The surface this nanobody covers on Paenibacillus DinB is a largely hydrophobic helical face, bordered by charged side chains and by a loop carrying a proline and a tyrosine. Every structure and binding effect described here was predicted by computation, not measured.

Target sequence: MTHPAIEMYDYHVWEISRIIDRLKEIPEALYRKEIASSFPSIAKTIAHIYIVDTVWFRTLQGTELEEAMRLSWANKDELENAPLLELEEKFKRLSRECSRFLREQEDLEKRITLNNPYAGIRETTLAEIVMQIVTHGTYHKGNISTMLRQTGHASVMTDFMYFLYLKE

Starting nanobody sequence: EVQLQASGGGLVQAGGSLRLSCAASRSLDSFATMGWYRQAPGKQRELVASISGDGNTKYPDSVKGRFAISRDNAENTVYLQMNSLKPEDTAVYYCNTDIMDLFSFWGQGTQVTVSS

Here is the predicted structure of the unmutated complex.
């Protein structure tokens, strides 16, 4: 039986994949366009999802949160300027590594000490960190959907129930 | 937990200048974006200026050219220089730090009043 956090992470991977596939269909100029009324641009939003995914994956692996932030932020400019296909390959690699890590854990309810110098200290389960990854990704998928609509382009369907129907 | 202390508000005549300061209780890393927001009575809080760790600044059209944000990483302080002040700039000004869209922290407000 698959732990619910692993299923939600699988959903996250699928959701990102569908968003990236949709983004392959829009003009490069739109992908990079600065949109004053929303998050800076689609390109910056998708790169941000990747950066934050790496922060939390490093944290899952035991890296201290502030260090994980520093390590993941170091690549910000490269990621924001990367071609979409290059960023897609980075997502695929990250997702394979994280999925393998989660499946190898004996107990996803294991607690670690999360030391956030800005928000304080908290005892957090690995499963809760996975839920942070998933909810953060879905939030920014909503931002991307809004940017697409604001520029006259259709978004993509990423309902969790649709994902479940496809798993059969 | 990081604390932000805003200061420098006050009463000033139209056309005048003020400099706001926001001191952080700890050093801020390059992944921290600092910002100033304002809220006038009956209005929503709005962005006035932001500065990323890279030094990139953003301003809404209403203050562009009149306001300048800067940061002093050695003093863990961000500044807002407000020039050519107008009565419509009257508001409570709040400083904010945003850590990679993961965490957001607010200082207490400082009142700026611009008389005609």

Numbering runs sequentially along each chain and follows no antibody scheme. In the starting model, the binder's Phe31 in CDR1 lay against target Met69, Arg70, Trp73 and Tyr118, while its Arg26 formed a salt bridge with target Glu66. From CDR3, Ile99, Met100 and Phe103 gathered around target Met69, Leu102 met target Val52, Phe105 rested on target Tyr118, and Asp101 hydrogen-bonded to target His140. This design was the first lead, and all mutations below are in the binder.

## Variant 1

Ser30Asp, Phe31Ala, Asp101Ser and Phe105Ile, placed together in the current lead, appeared strongly unfavorable to predicted binding. The variant could not be placed reliably on the target, so any explanation rests on the old contacts. Alanine probably left empty much of the space that Phe31 had filled, and serine may have been too short to keep Asp101's hydrogen bond to target His140.

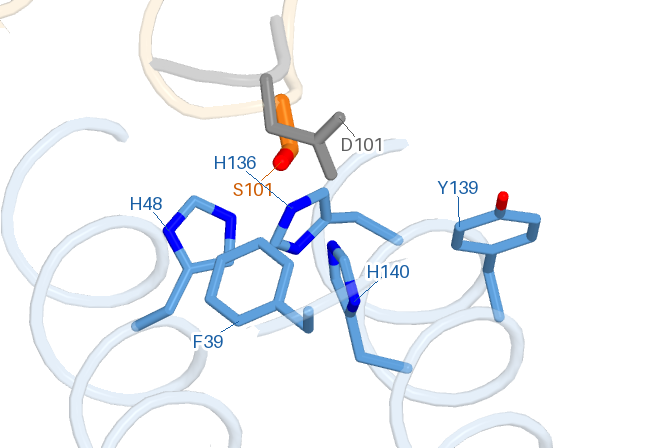
Asp101Ser is shown near target His48, Tyr139 and His140, with the old side chain gray, the new one orange and target residues blue. Here and below, any dashes link polar atoms that lie close in one sampled model; the text counts only contacts that most of the models share.

## Variant 2

The takeaway for Ser27Ile, Leu28Ser, Ile99Lys and Phe105Trp was that predicted binding deteriorated sharply. No dependable binding geometry emerged. The two CDR1 residues had made little or no target contact, whereas Ile99 had sat against target Met69 and Tyr118. A charged lysine in that greasy spot was a plausible culprit, although the bulkier tryptophan could also have crowded target Tyr118.

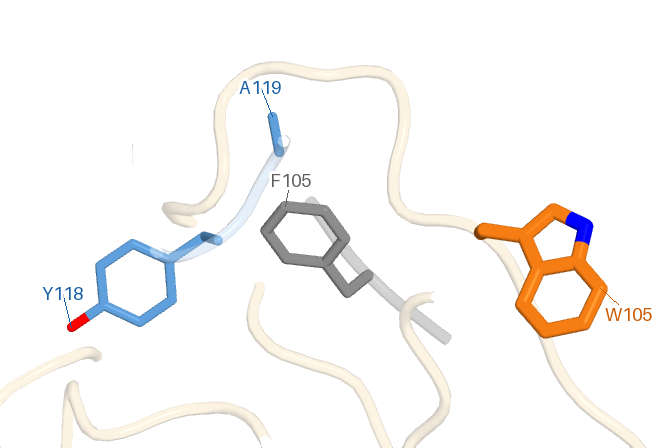
Phe105Trp is shown by target Tyr118 and Ala119, with the variant laid onto the earlier design's pose.

## Variant 3

Phe31Leu, Ile99Pro, Asp101Tyr and Phe105Tyr together were a large loss for modelled binding. All four replaced interface residues, and the new contacts were too uncertain to read. Leucine lacks phenylalanine's flat aromatic face, and proline restricts the backbone, so the set may have both loosened CDR1's fit and distorted CDR3.

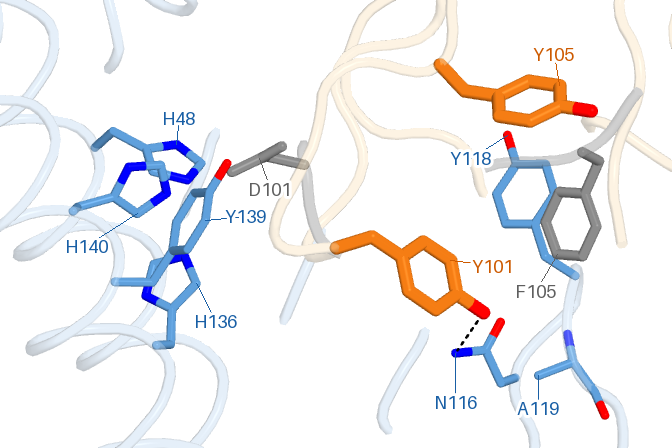
Asp101Tyr and Phe105Tyr appear with target residues including His48, Tyr118 and His140.

## Variant 4

Judged against the current lead, Asp29Tyr, Phe31Thr, Met100Val and Asp101Phe conferred diminished predicted binding. Removing Asp29's negative charge from beside target Glu66 could in principle have helped. However, threonine and valine are much shorter than the side chains that had reached target Met69 and Trp73, which may have outweighed any benefit. The model offered no trustworthy arrangement to check this against.

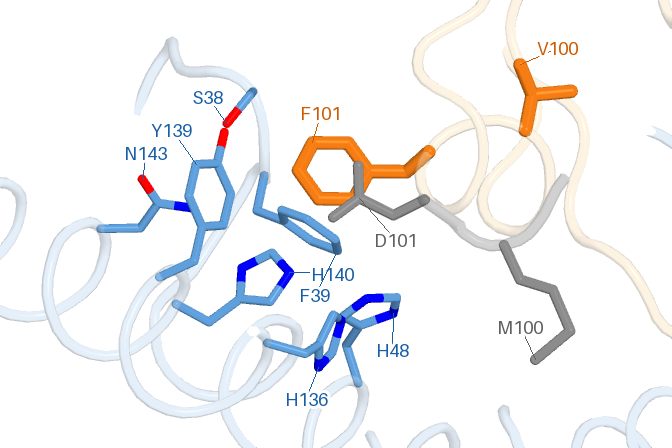
Asp101Phe and Met100Val are drawn with target Phe39, His48, His140 and their neighbors.

## Variant 5

Arg26His with Phe31Gln, compared with the current lead, was predicted to reduce affinity. The binder's placement became uncertain. Histidine is shorter than arginine and mostly neutral, making it a poor substitute in the salt bridge to target Glu66. Glutamine, meanwhile, offered a polar amide where target Met69 and Trp73 had met a hydrophobic ring. Either change could have been responsible.

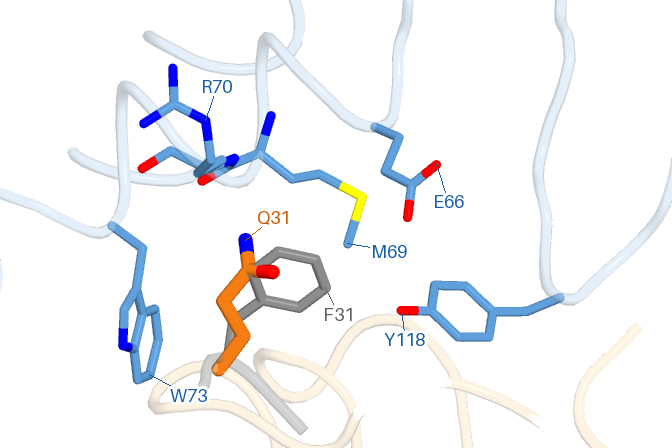
Phe31Gln is shown among target Glu66, Met69, Arg70, Trp73 and Tyr118.

## Variant 6

In the prediction, Phe31Gly and Asp101Asn seemed highly unfavorable to binding, and no well-defined complex formed. Asparagine keeps roughly the shape of aspartate and can still hydrogen-bond, though it loses the charge. Glycine removes the whole side chain and loosens the backbone, so the loss of Phe31's contacts was the likelier cause.

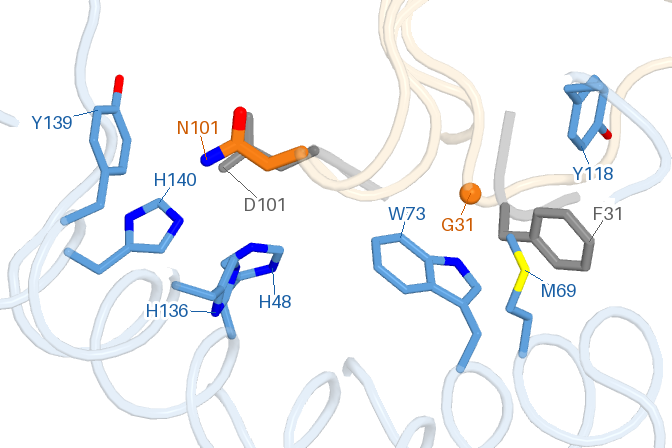
Asp101Asn and Phe31Gly appear with target residues including Met69, Trp73, Tyr118 and His140.

## Variant 7

For Arg26Gly, Ser27Asn, Phe31Ile and Phe105Tyr, the upshot was a steep fall in computed binding. Glycine could not supply the salt bridge to target Glu66, and branched isoleucine may have fitted poorly where a flat ring had lain. With no reliable placement, the effect of the added hydroxyl at binder position 105 was unclear. The starting design remained the current lead.

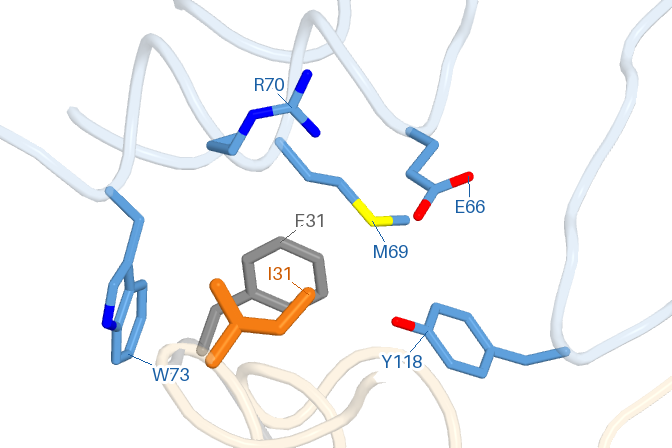
Phe31Ile is drawn beside target Met69, Arg70, Trp73 and Tyr118.

## Variant 8

Asp101Arg with Phe105Ala was a gain for predicted binding. Arg101 gave up the hydrogen bond to target His140, bonded instead to the backbone of target Ser38, and lay along target Phe39 and His48. Arginine suits such a site because its long side chain can rest against rings while its tip donates hydrogen bonds.

Ala105 only grazed target Tyr118, but the binder's Arg26 now contacted that tyrosine and Asp29 hydrogen-bonded to it. The arginine looked the likelier contributor, although neither mutation was tested alone. Both were carried forward.

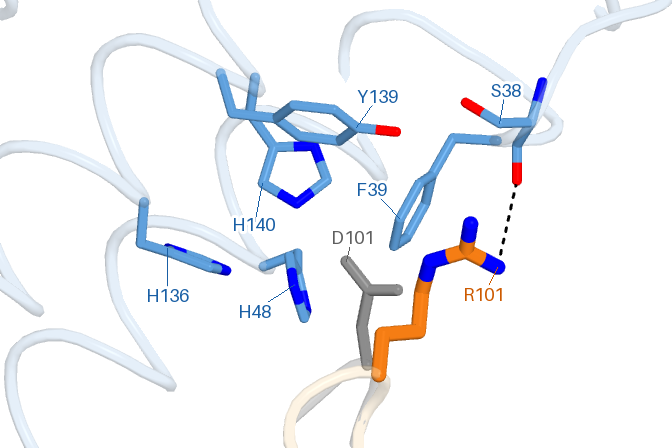
Asp101Arg is shown with target Ser38, Phe39, His48 and His140.

## Variant 9

Relative to the current lead, Asp29Pro, Met34Thr, Leu102Met and Ala105Phe conferred improved binding in the model. Leu102 had contacted only target Val52, whereas the longer, flexible methionine also reached target Val55, Trp56 and Met69, plausibly filling that hydrophobic patch better. Phe105 restored the ring against target Tyr118.

Pro29 stayed against target Tyr118 but lost the aspartate's hydrogen bonds to it and a salt bridge to target Arg70, while removing the like charge near target Glu66. Thr34 made no lasting contact. The binder's Arg26 and Phe31 also lost contacts with the target's Pro117–Tyr118 loop, so the gain came with trade-offs. All four mutations entered the current lead.

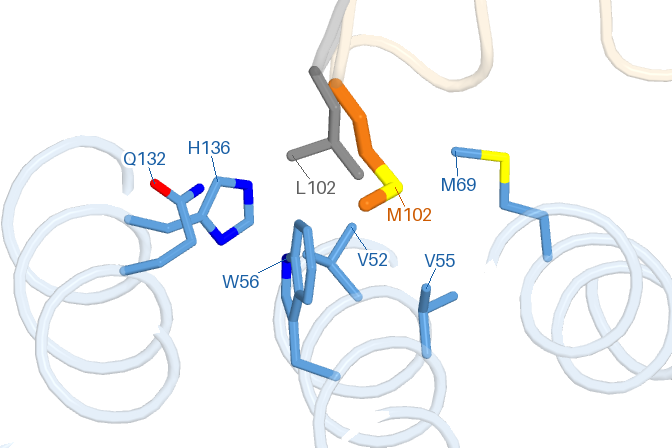
Leu102Met appears among target Val52, Val55, Trp56 and Met69.

## Variant 10

Phe31Tyr, Arg101Asp, Met102Tyr and Phe103Tyr were predicted to lower affinity compared with the current lead. Each tyrosine found hydrogen bonds: Tyr31 to target Tyr118, Tyr102 to target Trp56 and Gln132, and Tyr103 to target Asn116. However, binder positions 99, 102 and 103 all lost their contact with target Met69. Asp101 also dropped the bond to target Ser38 and sat near the like charge of target Glu80. The new hydrogen bonds apparently did not repay those losses.

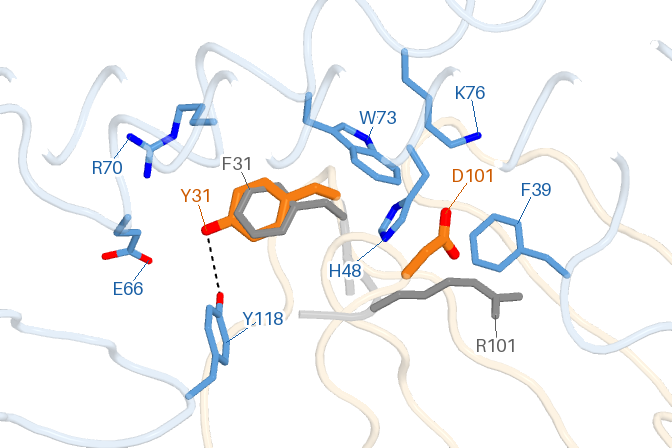
Phe31Tyr and Arg101Asp are drawn with target residues including Phe39, His48, Trp73 and Tyr118.

## Variant 11

Ser30Asp, Ala32Thr and Asn56Ser, when placed in the current lead, seemed favorable to computed binding. In CDR1, Asp30 brushed target Trp73 just as serine had, and Thr32 gained a glancing contact with target Tyr118. Position 56 in CDR2 had no persistent contact before or after.

The binder's Arg26 gained a hydrogen bond to target Tyr118 as Pro29 eased away from that ring. A subtle adjustment of CDR1 was possible, but the contacts did not clearly explain the gain. This variant became the current lead.

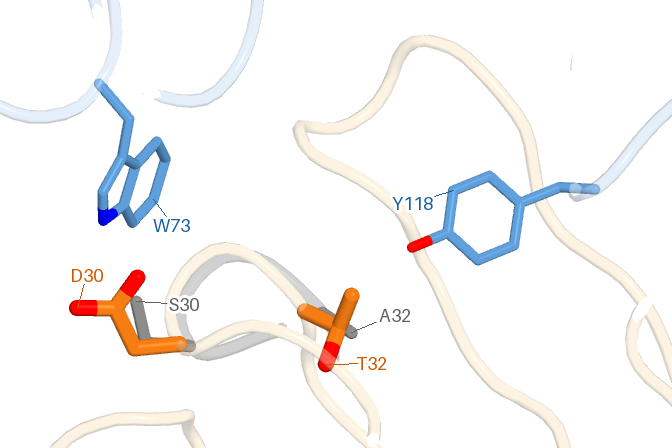
Ser30Asp and Ala32Thr are shown near target Trp73 and Tyr118.

## Variant 12

The takeaway for Arg26Ile with Phe31Tyr was that modelled binding deteriorated. Ile26 settled against target Pro117 and Tyr118, but lost the salt bridge to target Glu66 and the hydrogen bond to that tyrosine. Tyr31 kept the old ring's contacts and added its own bond to target Tyr118.

The binder's N-terminus also shifted, with Glu1 leaving target Gly120 and Val2 moving its backbone hydrogen bond from target Pro117 to Tyr118. Either that shift or the missing salt bridge may have accounted for the decline.

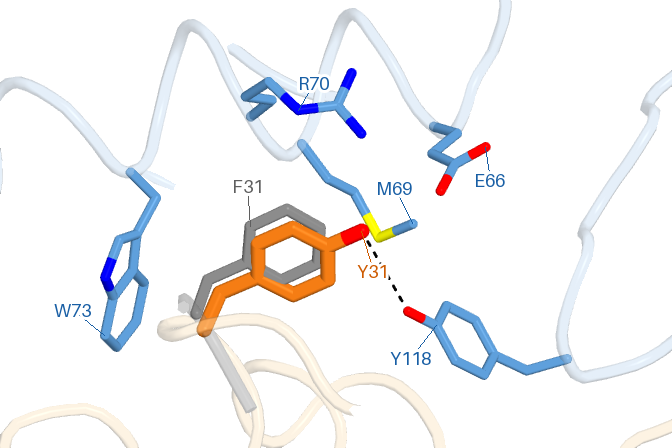
Phe31Tyr appears beside target Met69, Arg70, Trp73 and Tyr118.

## Variant 13

Pro29Ile with Phe31Trp was a heavy loss for predicted binding. Ile29 gave up the proline's faint contacts with target Glu66 and Tyr118. Trp31 still met target Met69, Arg70 and Trp73 and added a hydrogen bond to target Tyr118, while the binder's N-terminus shifted as in variant 12. These contacts hardly explained so large a drop, though a bulkier ring or a less rigid CDR1 may have contributed.

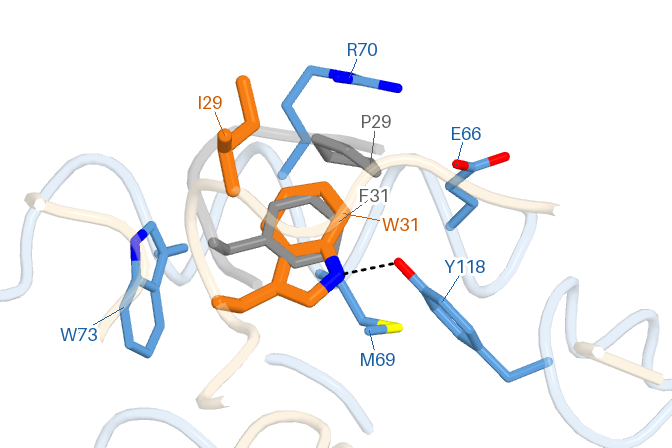
Phe31Trp and Pro29Ile are drawn with target Glu66, Met69, Arg70, Trp73 and Tyr118.

## Variant 14

Set against the current lead, Arg26Ser, Pro29Glu and Phe31Ser gave greatly diminished computed binding, with no credible docking geometry. The serines removed both the positive partner of target Glu66 and the ring against target Met69 and Trp73. The new glutamate may also have been repelled by target Glu66.

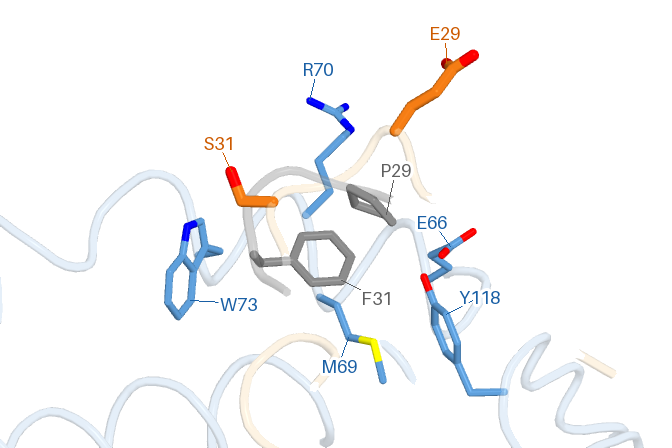
Phe31Ser and Pro29Glu are shown near target Glu66, Met69 and Trp73, with the variant superimposed on the earlier design's pose.

## Variant 15

Thr32Ile, Ser52Gly and Arg101Asp were predicted to reduce affinity substantially from that of the current lead. Ile32 made fuller contact with target Tyr118, and binder position 52 in CDR2 remained without a stable contact. Asp101 lay against target Phe39 and His48 but lost the bond to the backbone of target Ser38, and the binder's N-terminus again left target Gly120. Together with variant 10, this suggested a preference for arginine at position 101, though neither variant isolated it.

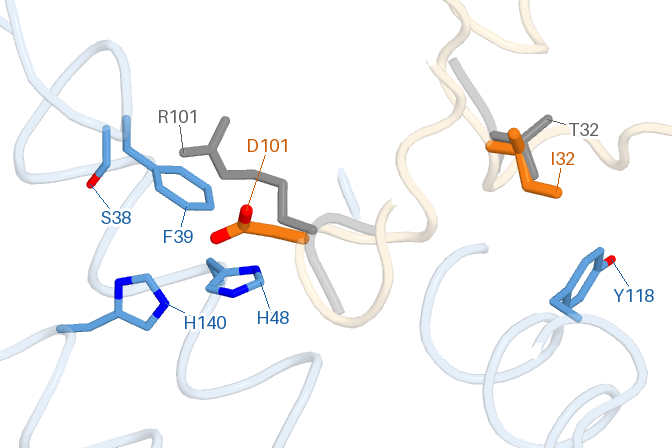
Arg101Asp and Thr32Ile appear with target Ser38, Phe39, His48, Tyr118 and His140.

## Variant 16

Pro29Asn, Phe31Tyr, Phe103Val and Phe105His looked very unfavorable to predicted binding when added to the current lead. The complex was too uncertain to interpret. Valine probably could not span Phe103's contacts with target Trp56, Met69 and Asn116, and histidine offered target Tyr118 a smaller, more polar partner than Phe105 had.

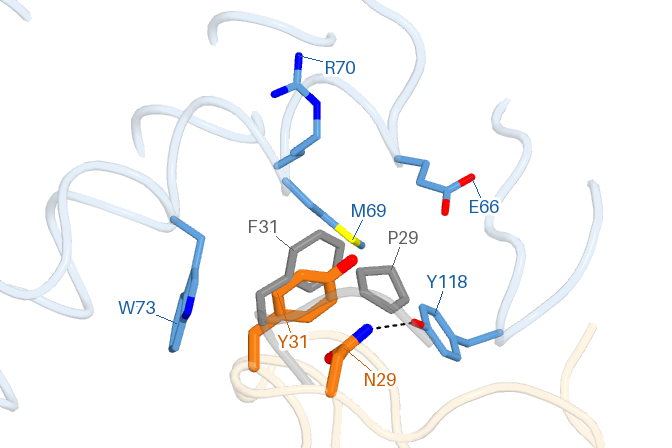
Phe31Tyr and Pro29Asn are drawn near target Glu66, Met69, Arg70, Trp73 and Tyr118.

## The final design and what the target favors

The best design was variant 11, which differed from the start by Asp29Pro, Ser30Asp, Ala32Thr, Met34Thr, Asn56Ser, Asp101Arg and Leu102Met. Its predicted binding was far better than the starting nanobody's, with moderate confidence in the modelled interface.

Final sequence: EVQLQASGGGLVQAGGSLRLSCAASRSLPDFTTTGWYRQAPGKQRELVASISGDGSTKYPDSVKGRFAISRDNAENTVYLQMNSLKPEDTAVYYCNTDIMRMFSFWGQGTQVTVSS

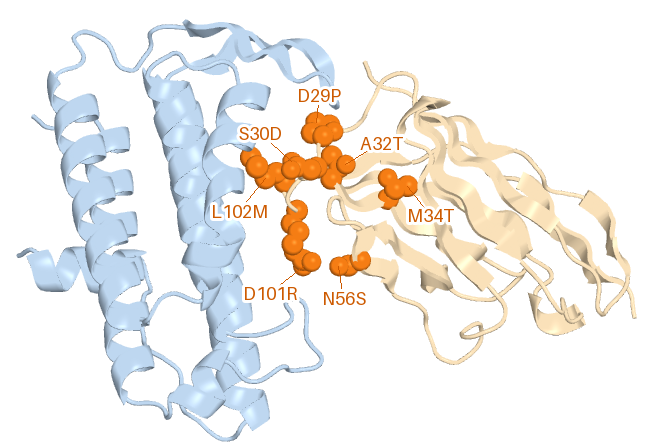
The whole final complex is shown with the target pale blue, the binder pale orange and side chains that differ from the start as orange spheres.

The predictions favored hydrophobic coverage around target Met69, supplied by the binder's Phe31, Ile99, Met100, Met102 and Phe103, with the flexible Met102 extending to target Val52, Val55 and Trp56. Every variant that replaced Phe31 fared worse, even with another aromatic, although each carried other mutations too.

At the edges, they favored long, positive side chains: Arg26 for target Glu66 and Tyr118, and Arg101 for target Ser38 and Phe39. The binder's Glu1, Val2 and Phe105 engaged the target stretch from Pro117 to Gly120, though one improved variant managed with alanine at 105.

On these predictions, the changes to avoid were shrinking the central hydrophobic residues or making them polar, removing Arg26, and returning aspartate to position 101. Extra hydrogen bonds did not rescue variants that gave up hydrophobic contact with target Met69 or the salt bridge to target Glu66.